Side-chain substitutions in a minibinder against a Streptomyces STAS domain

The target is a STAS domain-containing protein from Streptomyces, and the sequence shown may be just one domain of it. Its site spans helices and adjoining loops, mixing leucines with small serines and other polar residues.

Target sequence: MDPVECGHSAPAAAPGPRTYRTPSGTAWVVREPSPVPGTVVLSATGEFDLHTVRCLRQALAEARHEDGGRTVLDISQVCFGDSSFLHVLVAARSADPGFVLAGPVPRQLRQLFSLSGTQRMFTIVKDRAALGFG

Starting minibinder, 78 residues: SEYVEAMERLADKLLNSKDEKEQRIIFRELGFSDKLFELLKKLKSEKEKKEIKKFIEKIGEKPEPKEFEELAKYLIKN

Predicted starting complex, target first:
Amino acid sequence: MDPVECGHSAPAAAPGPRTYRTPSGTAWVVREPSPVPGTVVLSATGEFDLHTVRCLRQALAEARHEDGGRTVLDISQVCFGDSSFLHVLVAARSADPGFVLAGPVPRQLRQLFSLSGTQRMFTIVKDRAALGFG
Amino acid sequence: SEYVEAMERLADKLLNSKDEKEQRIIFRELGFSDKLFELLKKLKSEKEKKEIKKFIEKIGEKPEPKEFEELAKYLIKN
């Protein structure tokens, strides 16, 4: 099956208040059920740039307001992220020492992290399933 | 800041790249438009670079903050 990194469509039926999206429909964030008490799990899908990243910023801000735990951001469905996306990730990591990215990390994001020298800045787990052992 | 250092590393990679495909990828990762990349690649003189900047303003594409200006100055020097 070919990758669908840039072929994602907005969900056919938008989940209620747990979905953060932009008018363009090219990026969204969903708050997922968490397997670990005290952890918020978010899933980002689509293309994140200056015009769309606000849905991610909002989702991360709300997750942090719920306090007491850590935030996990699943980036496996991100088709594209630029400097605006990276800026939000760096800010999230700075505000939350427990911030974790869940893979598999898409190729374009692996390139972004490598070229920018930020790979070791983030705690990255293989996928969300790895969270169940923590 | 760590973000600024990351942007500087991307800019250094862009300026040292000899591969147009790689340059285009990094330029986009810095948050710049493909239109701006095509325009900057065609620049031969300071006069042409000035005309491109006016064009960008005319089409309403908002310039990046300081990072964009610093990168553009860096690229123009080369």

All structures and binding effects here are computed rather than measured, and they may be mistaken.

At the start, binder helix 1 lies against target S83, H87, L115, S116, G117 and M121. Helix 2 meets target F80, Q108, L112 and L115, and its backbone hydrogen-bonds to target S83. Each mutant is made from, and compared with, the incumbent, the best design so far. Residues belong to the binder unless marked as the target's.

R28E reverses the charge of a helix 2 arginine that rests against target F80. Grafting it onto the incumbent is predicted to loosen its grip greatly. No reliable bound structure emerges. Arginine can stack on an aromatic ring, a role that the shorter, negative glutamate probably fills poorly.

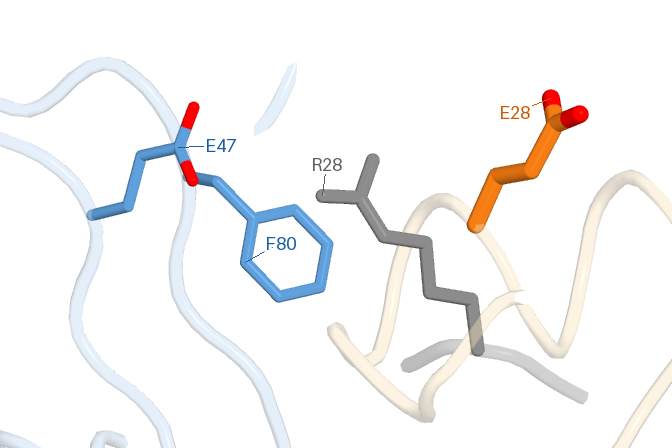
R28E overlaid on the earlier pose near target E47 and F80, with the old side chain gray, the new one orange and target residues blue. Only one of the repeated predictions is pictured each time, with dashes for its possible hydrogen bonds; the text follows the consensus of the predictions, so the two can differ.

K13I changes a helix 1 lysine that touches target L115. In summary, the prediction is a large setback. The binder's placement becomes uncertain, perhaps because short, branched isoleucine cannot follow the path of lysine's flexible stem.

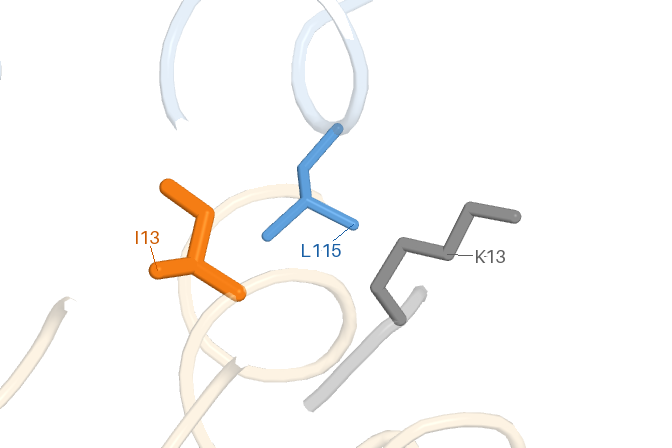
K13I overlaid on the earlier pose beside target L115.

K13W offers target L115 a broad ring in place of the same lysine. For this mutant, predicted affinity declines sharply, again without a dependable pose. Hydrophobicity alone seems insufficient here, and lysine's flexibility or charge may matter.

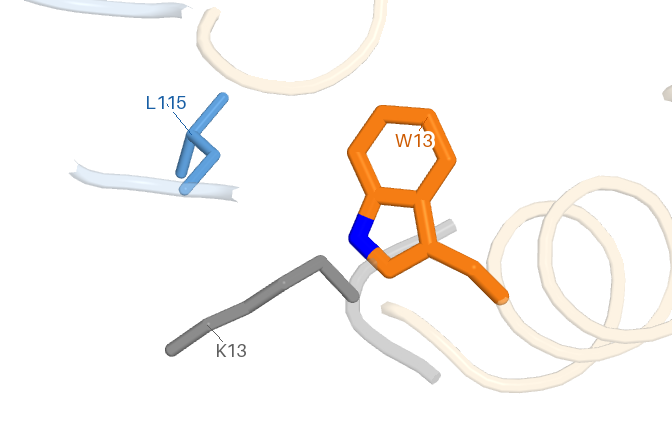
K13W overlaid on the earlier pose beside target L115.

Y3S+R9T shortens two helix 1 residues. Y3 contacts target S83 and H87, R9 contacts target S116 and G117, and each hydrogen-bonds to its serine's backbone. Adding the pair weakens the modelled grip. S3 hydrogen-bonds to target H87 and T9 still touches target S116, but both bonds to the backbone vanish. I26 also loses target L115, and E29 its bond to target Q108. Reduced reach is a plausible cause, though neither substitution can be blamed alone.

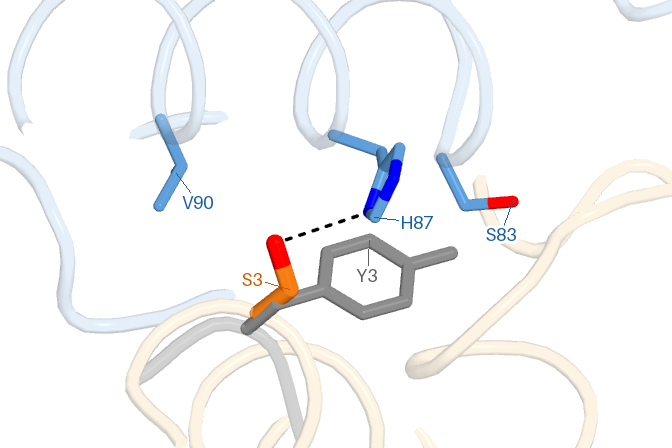
Y3S with target S83, H87 and V90.

M7G removes a helix 1 side chain lying against target S83. The computed verdict is a major setback, with no trustworthy complex. Glycine probably both leaves a gap and destabilizes the helix.

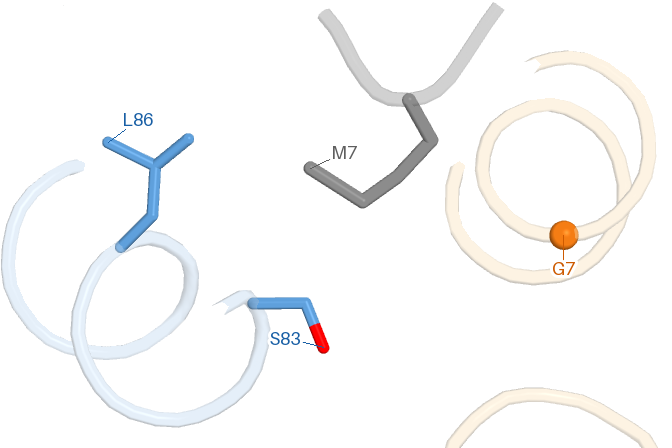
M7G superimposed on the earlier pose near target S83 and L86.

P65E replaces a helix 5 proline that has no consistent target contact. Predicted affinity improves, and this mutant becomes the incumbent. E65 makes no lasting contact either, and R9 stops touching target G117, so the contacts do not explain the gain.

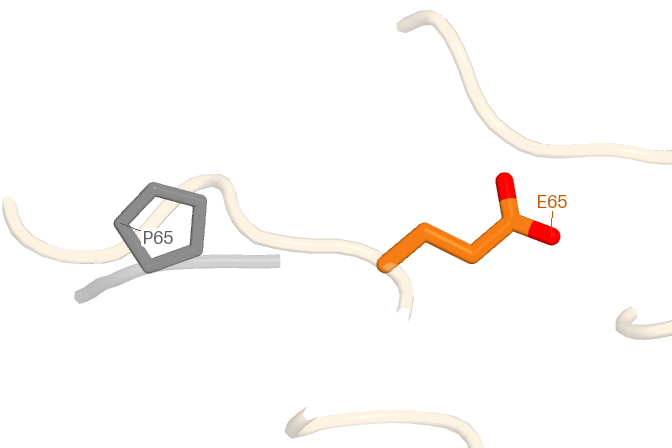
P65E with the old binder overlaid on the new pose and no target residue close enough to draw.

Y3V+G31Y removes the ring that meets target S83 and H87, and enlarges a loop glycine that grazes target D82 and S83. Together they are expected to slacken the incumbent's hold severely. No clear binding arrangement is found. The missing ring, crowding at the loop, or both could be responsible.

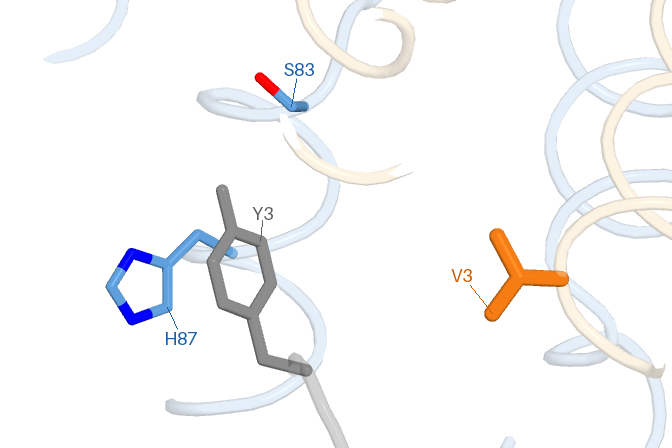
Y3V overlaid on the earlier pose near target S83 and H87.

G31H changes only that glycine beside target D82 and S83. Overall, it is a large predicted setback. H31 touches target L50 and D82 and hydrogen-bonds to the latter, but E29 loses its bond to target Q108, and the L30 backbone its bond to target S83. A bulky residue here seems to gain contacts at the cost of unseating helix 2.

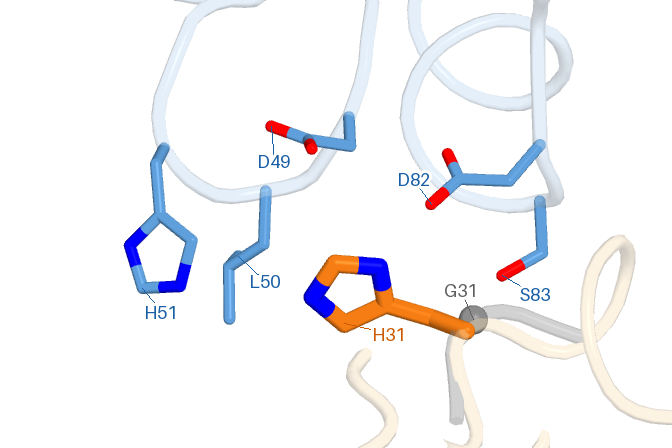
G31H with target D49, L50, H51, D82 and S83.

R9P replaces the arginine that lies against target S116 and bonds to its backbone. Computed affinity falls steeply, and the pose is unreliable. Proline cannot donate that hydrogen bond and probably distorts helix 1.

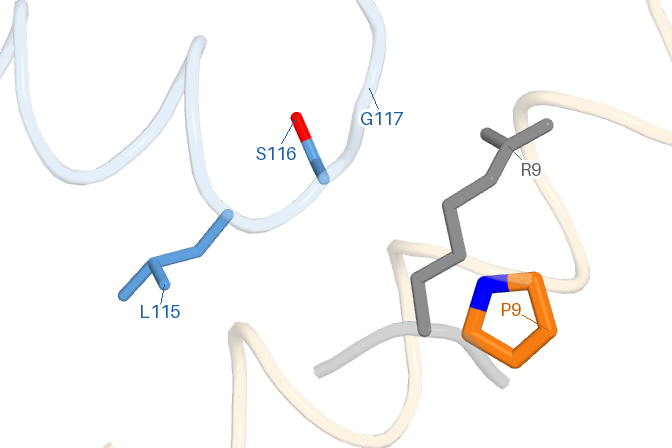
R9P with target L115, S116 and G117.

E2S+R28L alters E2, which touches target M121 from helix 1, and R28, which in this incumbent meets target F80 and forms a salt bridge with target E47. Introducing both greatly weakens the predicted hold, leaving no convincing pose. Leucine cannot keep the salt bridge and serine may fall short of the methionine, but their effects cannot be separated.

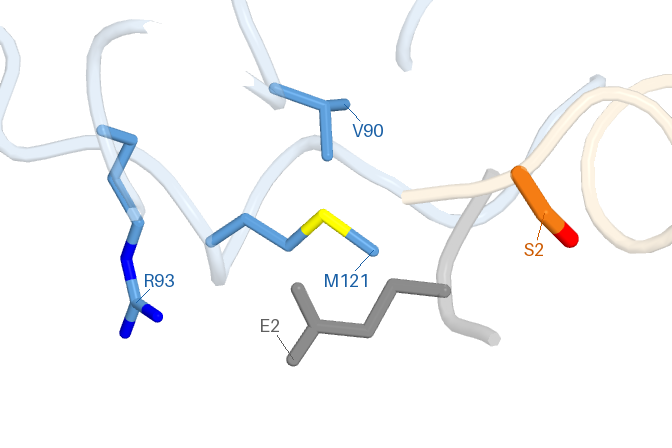
E2S superimposed on the earlier pose near target V90, R93 and M121.

R9F+L10M changes the arginine bonded to target S116 and its neighbor, which sits against target L115 and S116. The modelled result is a severe setback, with the binder's position unresolved. Phenylalanine's inability to make arginine's hydrogen bond may contribute, as may the loss of leucine's shape.

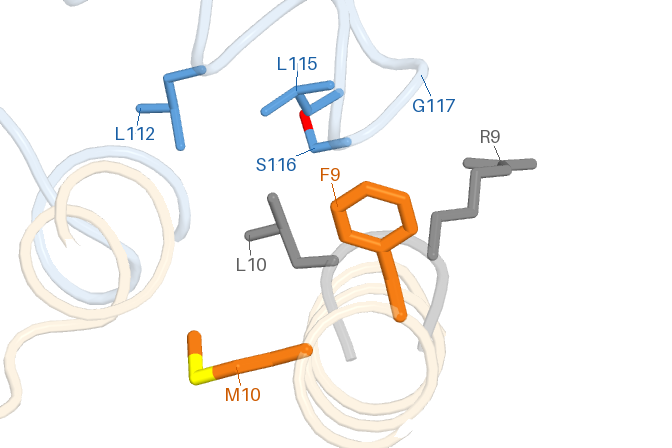
R9F+L10M overlaid on the earlier pose near target L112, L115, S116 and G117.

I26T puts a smaller, polar residue where helix 2 touches target L115. Expected affinity drops a long way, and no reliable complex appears. Threonine probably provides poorer hydrophobic cover for that leucine.

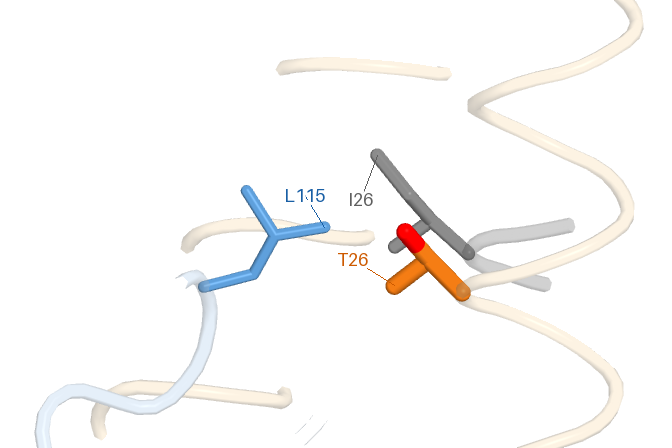
I26T overlaid on the earlier pose beside target L115.

A6L enlarges a helix 1 alanine that sits against target S116. Grafting it in is predicted to loosen the grip drastically. The pose becomes uncertain, suggesting too little room for leucine.

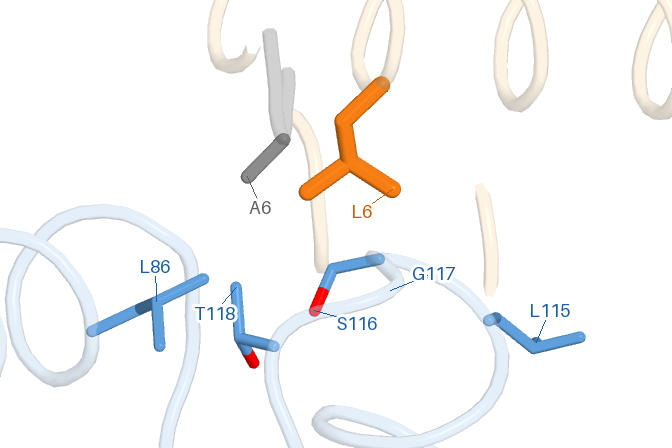
A6L superimposed on the earlier pose near target L86, L115, S116, G117 and T118.

E29M replaces a helix 2 glutamate that hydrogen-bonds to target Q108, touches target L112 and makes a backbone-to-backbone bond with target S83. The prediction is an improvement, and E29M joins P65E in the incumbent. M29 keeps the backbone bond and lies against target Q111, L112 and L115, while E61 gains contact with target H87. A flexible, nonpolar chain likely suits these leucines well enough to outweigh the lost side-chain bond.

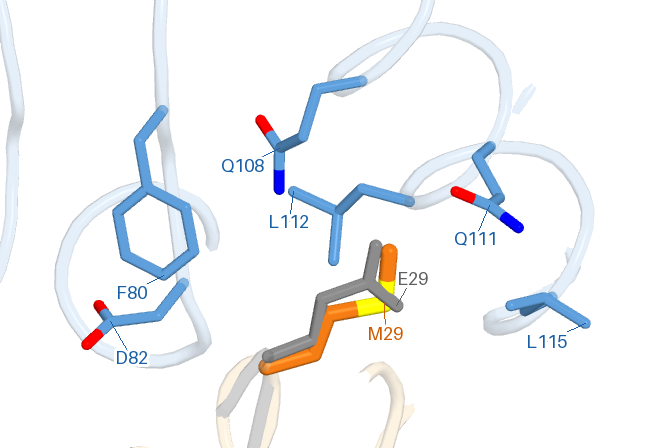
E29M with target F80, D82, Q108, Q111, L112 and L115.

A6H places a polar ring at the alanine facing target S116. For this mutant, modelled affinity declines greatly. H6 bonds to the backbone of target S116 and touches target T118 and M121, and Y3 regains its bond to target S83. These added contacts do not explain the loss, but both alanine replacements suggest that this position needs to stay small.

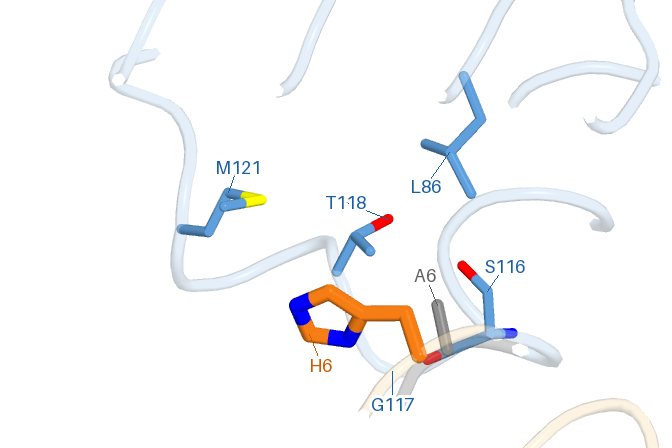
A6H with target L86, S116, G117, T118 and M121.

F68Y adds a hydroxyl to a helix 5 phenylalanine with no persistent target contact. Placing it in the incumbent weakens the predicted grip. Y68 gains no stable partner, while I26 loses target L115 and E61 loses target H87, possibly through a shift in how the binder sits.

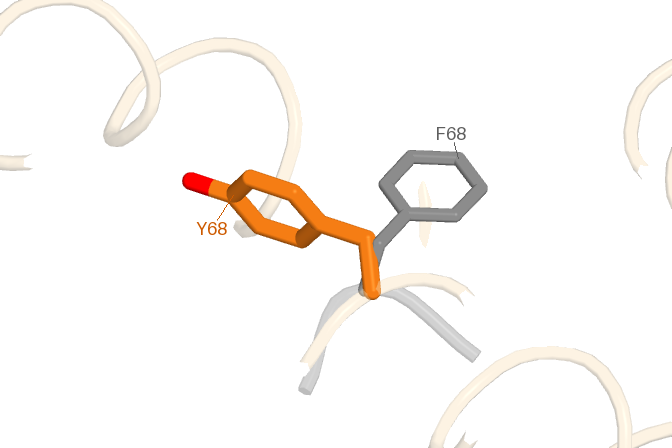
F68Y, with no target residue close enough to draw.

Y3F+F68Y removes the hydroxyl from the ring against target S83 and H87, and adds one to the unengaged F68. The computed outcome is an improvement, and both enter the incumbent. F3 contacts target S83, L86 and H87, while Y68 touches target L50 and hydrogen-bonds to target S83. P63 takes over from E61 at target H87, E65 reaches target L50, and I26 loses target L115. Since F68Y alone is unfavorable, Y3F makes the difference in this background, perhaps by letting helix 5 settle closer. Its effect without F68Y is untested.

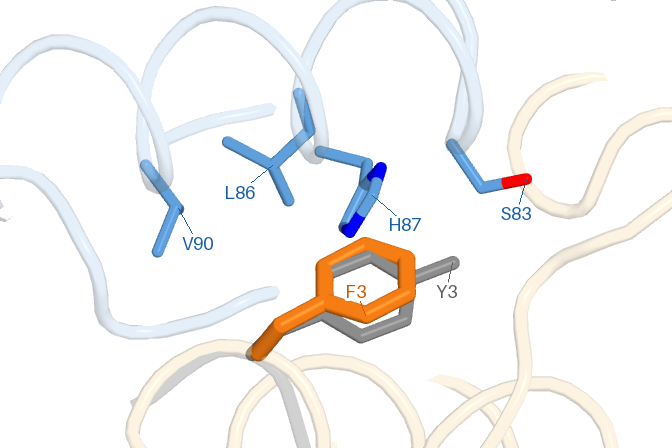
Y3F with target S83, L86, H87 and V90.

The best design overall is Y3F+E29M+P65E+F68Y. It is predicted to bind far better than the start, with a confidently modelled interface.

Final sequence: SEFVEAMERLADKLLNSKDEKEQRIIFRMLGFSDKLFELLKKLKSEKEKKEIKKFIEKIGEKPEEKEYEELAKYLIKN

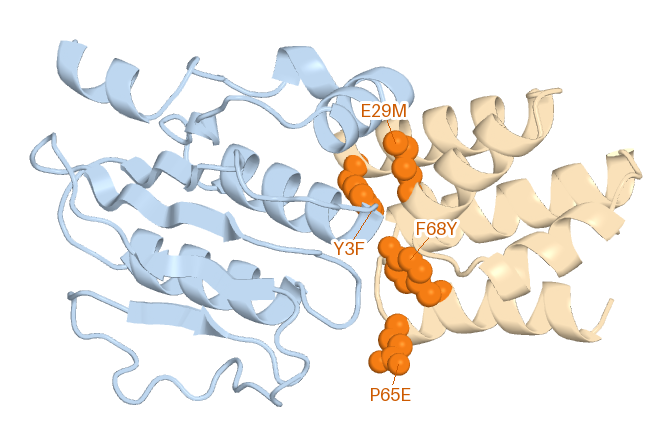
The final complex, with the target pale blue, the binder pale orange and side chains that differ from the start as orange spheres.

The predictions favor a binder that surrounds target S83 with hydrogen bonds, from Y68 and the backbones of M29 and L30, while F3 and M7 pack alongside. Position 3 appears to suit an aromatic ring, and tyrosine at 68 helps only when paired with F3. Target L112 and L115 favor nonpolar cover, with M29 reaching both and L10 and the flexible K13 meeting the latter. At target S116, the preferred partners are a small A6 and a long hydrogen-bond donor, R9. Arginine is also favored at 28, beside target F80, and glutamate over proline at 65.

The changes to avoid, by the same predictions, are bulk at 6 or 31, glycine or proline within helix 1, branched or aromatic hydrophobes at 13, and a small polar residue at 26. Extra contacts alone are no guarantee of better predicted binding.